Researcher: A methionine sits among leucines and isoleucines on a helical face of our target, a response regulator from Pedobacter, with acidic residues around the patch. The binder is a nanobody, numbered sequentially along its chain.

The target, possibly one domain of the protein: MEKKILVIDDNADILELVTMILELDGFEVVSSKNGLETESLVAEHKPDAILLDVLLGNVDGRYLCHLVKSNSETSHIPVIMISASHAARSIQEGYCQPDDFVSKPFDIDDLVFRIRKLL

The starting nanobody: QVQLVESGGGLVQAGGSLRLSCAASGSGLRFILMGWYRQAPGKQREVVATSTSHNITRYADSVKGRFTISRDNDKNTVDLQMNNLKPEDTADYYCRAFAASYSGDYEFYWGQGTQVTVSS

Co-folded model of the target and the binder:
């Protein structure tokens, strides 16, 4: 059974790159540019992992990570946060407890490795 | 300014081989991924093969075992060796590169394409 990855990033080029690479590796991918769809997509698709950008326009991805981790039906799903900023201190301040964190610009091979490690 | 220049397309009989080459030029960017896409008449553009900066290669199922992608990071070139060509491989082939800037932005670049025709 193929694993399903949810990818949330408002950059269309990042979504295209990550989706293509993951699909070539045999993953099923659901993606959205709209961070406000995150909770409904998680409920609908029940992904095996979530890649979640911090900067999502009018919503903070760290808050979305918090919502996923504080819901008992979804808290088990691994979340990798992706950020252009140094967000380690903000994460430690209790807003989100992601399973991993990746800085932009990221190495796509490293990102895939981190996803596989959490599955 | 980034430019991708393809070469090596042409007409070949089924069972034959071609080697496509692509050279990327530009400054201030690092190419995270380079690869080849194709578009047959009346169809959507599809990925054929990709190579990361660490030379991790990936292939569409339809070309596995027949095509080999290779990348030279020093020259910013990506080549596609196409063996045992079939008429269904007839398409325009496009070089593509994905680059990252210092600001964390990502950009895709397309070449102009090179045509491959495989006759039966």

How does it sit against that methionine, M20?

Modeller: Its framework residues Y37 and V47 cover M20, along with T50 of CDR2, while the loops reach the surrounding surface. All structures and binding effects here are computed, not measured.

Researcher: What does F98Y do? This CDR3 phenylalanine lies against target D13 and L17.

Modeller: Predicted binding is essentially unchanged. Y98 keeps L17 and trades D13 for M20. Binder A100 gains target P105, but L33, Y37 and F108 each give up some packing. The hydroxyl seems to reshuffle contacts without net benefit, so the starting design remains the incumbent, our best so far.

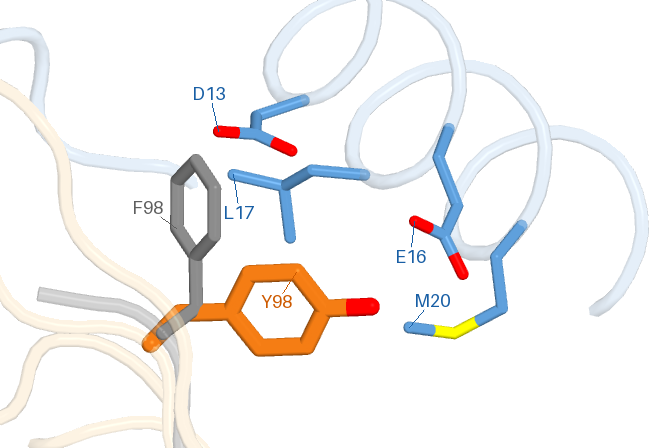
F98Y near target D13, E16, L17 and M20, with the old side chain gray, the new one orange and target residues blue. Throughout, dashed lines are the polar contacts of just the one model drawn; the discussion ignores those that don't recur across predictions.

Researcher: And I32L+R58W? I32 in CDR1 touches target I108. R58 in CDR2 lies along I21, L24 and D25, with salt bridges to D25 and D109.

Modeller: The mutant falls far behind in the prediction, with no reliable binding mode to inspect. Tryptophan cannot form those salt bridges, a plausible cause, although the two edits aren't separated.

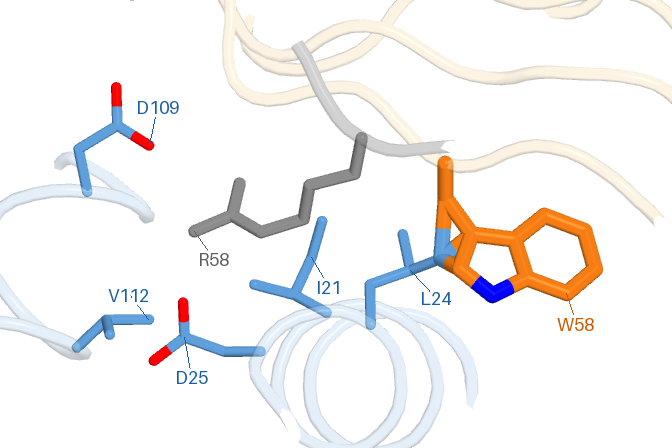
R58W with target I21, L24, D25, D109 and V112.

Researcher: What about I32V, shortening the side chain that meets target I108?

Modeller: It comes out level in the prediction. Valine only grazes I108, while binder F98 shifts from D13 toward M20 and F108 leaves E16. Full contact at position 32 appears dispensable.

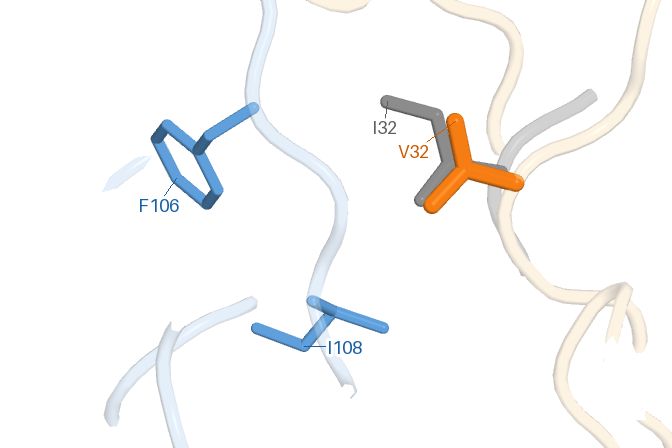
I32V beside target F106 and I108.

Researcher: Take R58N+A100T. R58 bridges to the target's aspartates, and A100 in CDR3 just brushes P105.

Modeller: Predicted binding is much weaker, and the complex has no dependable arrangement. Asparagine lacks arginine's reach and charge, which could explain it, but the threonine may contribute too.

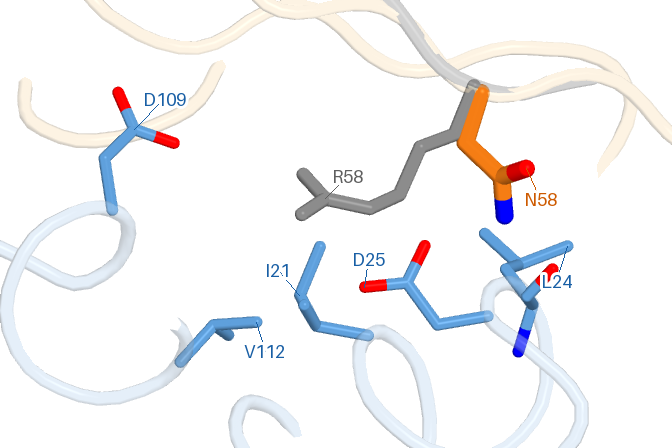
R58N laid onto the earlier design's pose, with target I21, L24, D25 and D109.

Researcher: How does Y102S fare? That CDR3 tyrosine makes no persistent contact with the target.

Modeller: The prediction hardly moves. Serine makes none either, so the ring probably adds little to this interface. The incumbent stays.

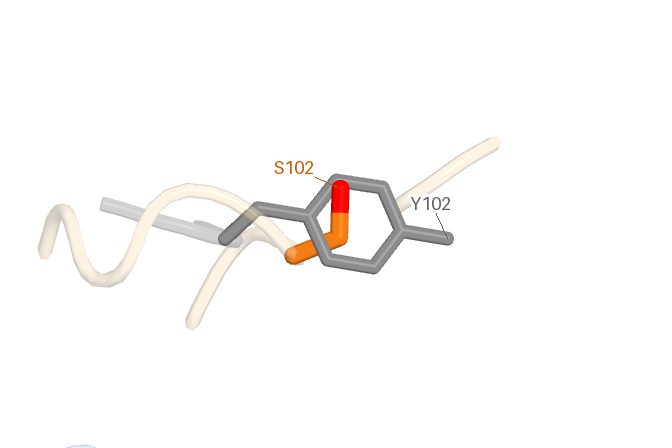
Y102S, with no target residue close enough to draw.

Researcher: Consider S53N+E107K. S53 in CDR2 has no lasting contact, and E107 in CDR3 skims target D13.

Modeller: Predicted binding is stronger, and this mutant becomes the incumbent. N53 lightly touches target D107, K107 still only skims D13, and binder F108 gains a backbone hydrogen bond to D13. Removing a negative charge beside an aspartate may relieve repulsion, though neither edit can be credited alone.

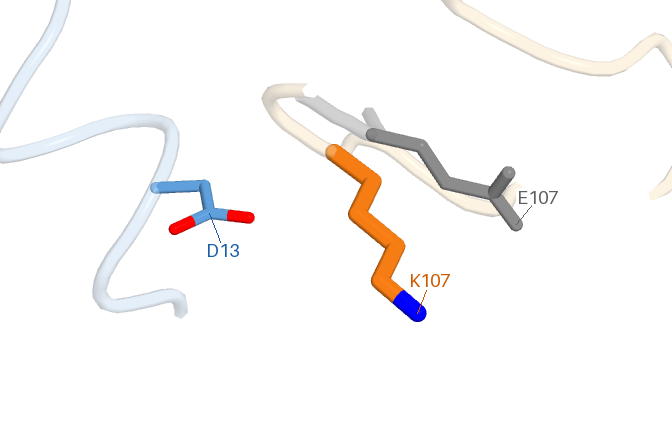
E107K beside target D13.

Researcher: What happens with R58P? In the incumbent, the arginine covers target I21, L24 and D25 and pairs with the charge of D25.

Modeller: Predicted binding is far weaker. Proline retains only L24. The loss spreads, as binder L33 leaves I21 and both Y37 and V47 leave M20. Arginine seems to help seat the framework, and proline may also strain the backbone.

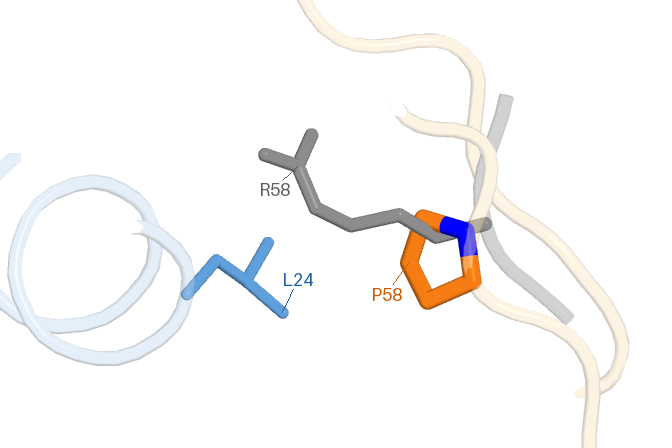
R58P near target L24, with the old binder laid onto the new pose.

Researcher: And I56R+K107Q? I56 in CDR2 rests on target D109, and K107 is at the edge of D13.

Modeller: That pair comes out behind in the prediction. R56 rests on D109 without forming a salt bridge, Q107 stays marginal, and binder L33 adds M20. The contacts don't explain the decline, or show which edit causes it.

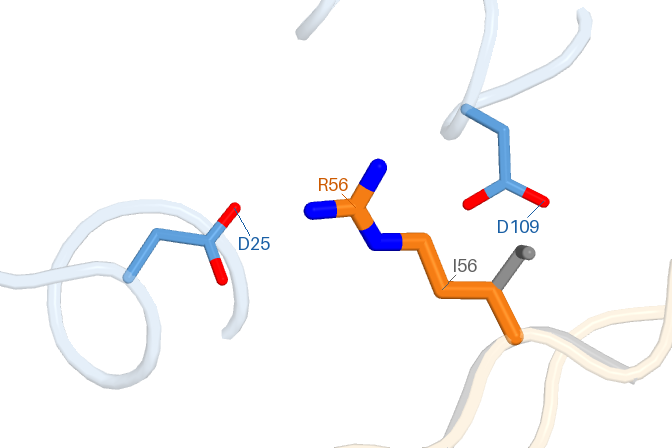
I56R near target D25 and D109.

Researcher: Suppose R58A, cutting back the side chain that spans target I21, L24 and D25.

Modeller: Predicted binding is weaker, though the drop is smaller than with proline. Alanine reaches only L24. Binder Y37 and V47 lose M20, and V47 also loses L24, while Y102 picks up P105. Since alanine is easy on a backbone, this suggests that the arginine side chain itself matters, through its length, its charge or both.

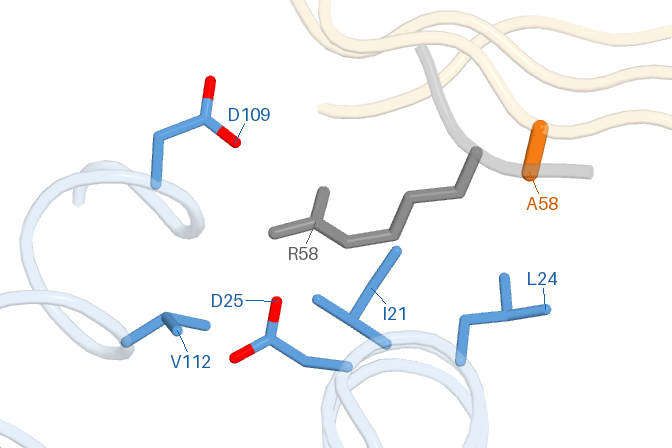
R58A with target I21, L24, D25, D109 and V112.

Researcher: What of F98H+K107T? F98 now contacts target D13, I14 and L17, and K107 is just within reach of D13.

Modeller: The prediction is about even with the incumbent, which stays. H98 holds only L17, and T107 grazes D13. Binder F108 loses its hydrogen bond and its E16 contact, and Y106 swaps target K104 for F106, while L33 gains I108. Position 98 seems tolerant of different rings, and neither the lysine nor that hydrogen bond looks indispensable.

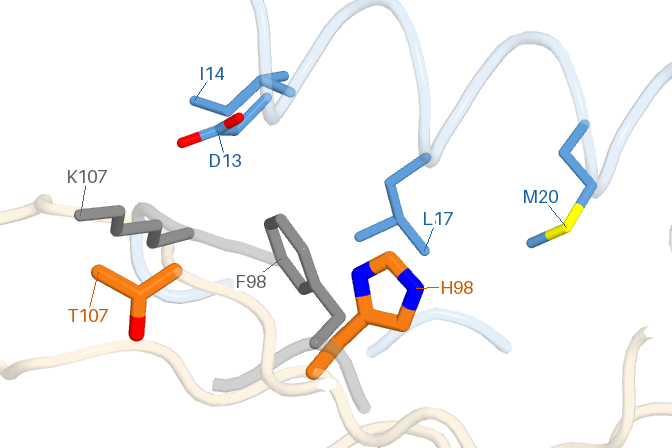
F98H and K107T with target D13, I14, L17 and M20.

Researcher: In CDR1, what does I32L+L33I give? I32 meets target I108, and L33 sits on L17 and I21.

Modeller: Here predicted binding is weaker. L32 loses regular contact, while I33 keeps L17 and I21 and adds I108. Binder T52 leaves I108, and F98 leaves I14. The composition is identical, so the position of the branching probably matters, though either edit could be responsible.

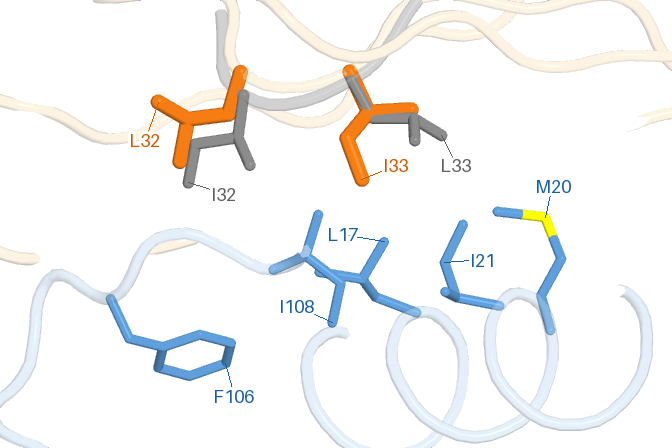
I32L and L33I with target L17, M20, I21, F106 and I108.

Researcher: And L33F alone, where leucine lies against target L17 and I21?

Modeller: It ends up behind in the prediction. Phenylalanine keeps both and adds M20, so wider contact need not mean a better fit. A rigid ring may suit this spot on the helix less well than leucine does.

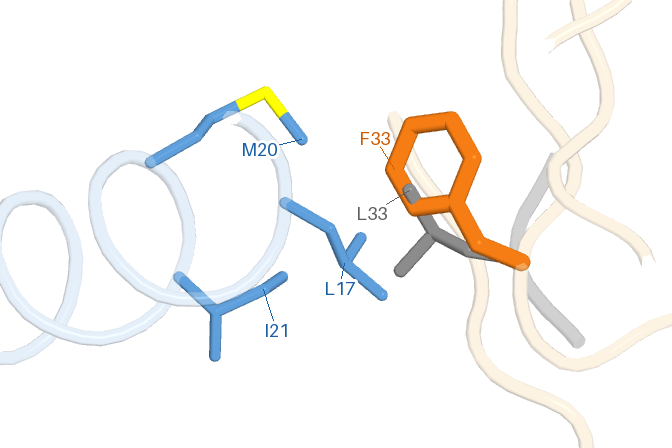
L33F against target L17, M20 and I21.

Researcher: How about R58N+Y106P? R58 has its salt bridge to target D25, and Y106 in CDR3 contacts I14, K104 and P105.

Modeller: Predicted binding is weaker than the incumbent's. N58 keeps only L24, and P106 only I14. Binder Y37 and V47 lose the same contacts as with R58A, so the missing arginine could account for the result, leaving proline's share uncertain.

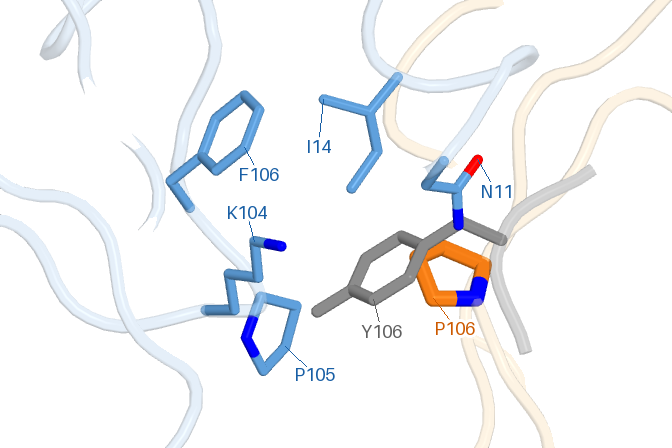
Y106P with target N11, I14, K104, P105 and F106.

Researcher: What follows from L33Y+F108I? L33 covers target L17 and I21. F108 in CDR3 lies over D13, E16 and L17, its backbone hydrogen-bonded to D13.

Modeller: This mutant lands well behind in the prediction. Y33 trades I21 for M20, and I108 of the binder loses L17 and the hydrogen bond. Added packing by R96 on target E16 and Y106 on target F106 doesn't compensate. Both edits plausibly disturb coverage of the hydrophobic patch.

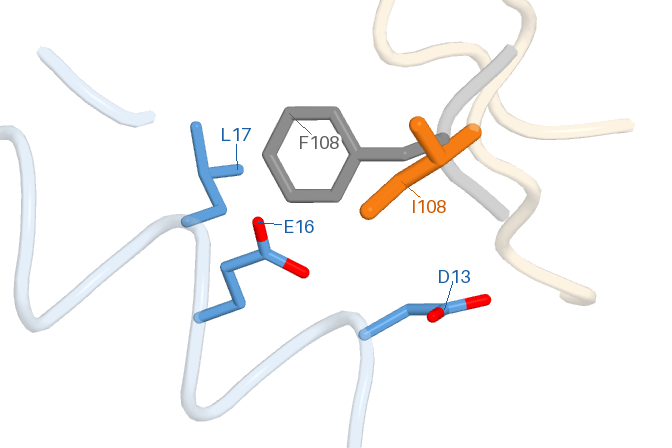
F108I with target D13, E16 and L17.

Researcher: What about Y106M? The tyrosine sits against target I14 and the loop residues K104 and P105.

Modeller: It comes out ahead in the prediction and becomes the incumbent. Methionine keeps those contacts, adds target F106 and makes a backbone hydrogen bond to N11. Binder A100 also settles onto P105. A long, flexible side chain probably fits between helix and loop more easily than a ring, letting the backbone approach.

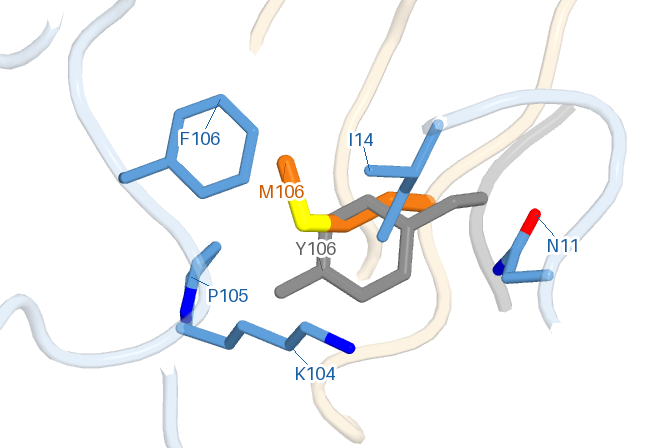
Y106M with target N11, I14, K104, P105 and F106.

Researcher: And T52I+F108H? T52 in CDR2 touches target I108 and D109, hydrogen-bonding to the latter. F108 still covers D13, E16 and L17.

Modeller: Predicted binding is much weaker, and no credible pose emerges. Isoleucine has no hydroxyl for D109, and histidine offers L17 a smaller, more polar ring. Either change could be to blame.

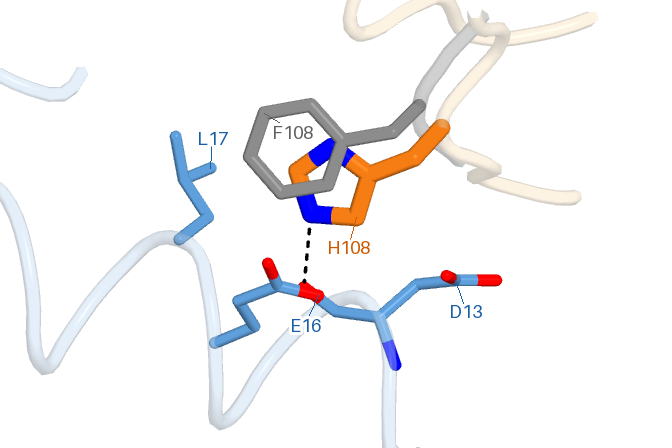
F108H with target D13, E16 and L17.

Researcher: Which design is best overall?

Modeller: The one carrying S53N+E107K+Y106M. Its predicted binding is far stronger than the starting design's, and its interface is modelled with confidence.

Its sequence: QVQLVESGGGLVQAGGSLRLSCAASGSGLRFILMGWYRQAPGKQREVVATSTNHNITRYADSVKGRFTISRDNDKNTVDLQMNNLKPEDTADYYCRAFAASYSGDMKFYWGQGTQVTVSS

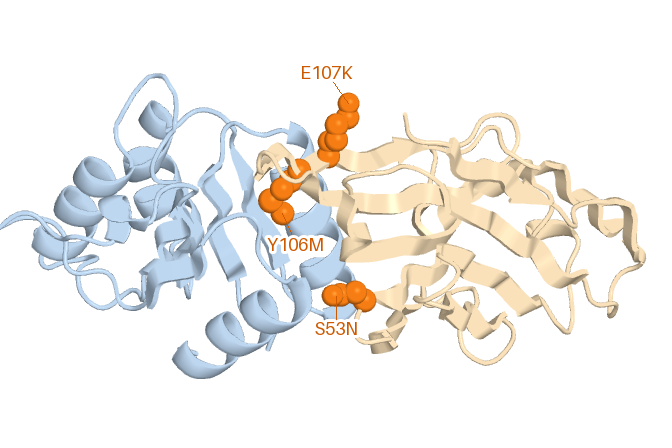
The whole final complex, target pale blue and binder pale orange, with side chains that differ from the start as orange spheres.

Researcher: So what does this target want from a binder?

Modeller: The predictions favor close nonpolar cover over target L17, M20, I21 and L24, with polar partners for the acidic rim. Binder L33, Y37, V47 and T50 supply much of that cover. Leucine is preferred at 33, where aromatic rings are best avoided. Arginine at 58 has the most support: it lies along the patch and ends in a salt bridge to target D25, and every mutant replacing it falls behind.

In CDR3, the predictions favor flexible methionine at 106, between target I14 and the K104 to F106 loop. They also favor keeping phenylalanine at 108 over target L17, the hydroxyl of T52 by target D109, and a non-acidic residue at 107 near target D13, although that evidence comes from paired edits. Binder R96 pairs with target E16 and H54 hydrogen-bonds to target D107, but neither is varied.

There is latitude for valine at 32, other rings at 98 and serine at 102. Avoid assuming that extra bulk or another positive charge will help, since the predictions favor side chains whose shape and reach match their particular spot.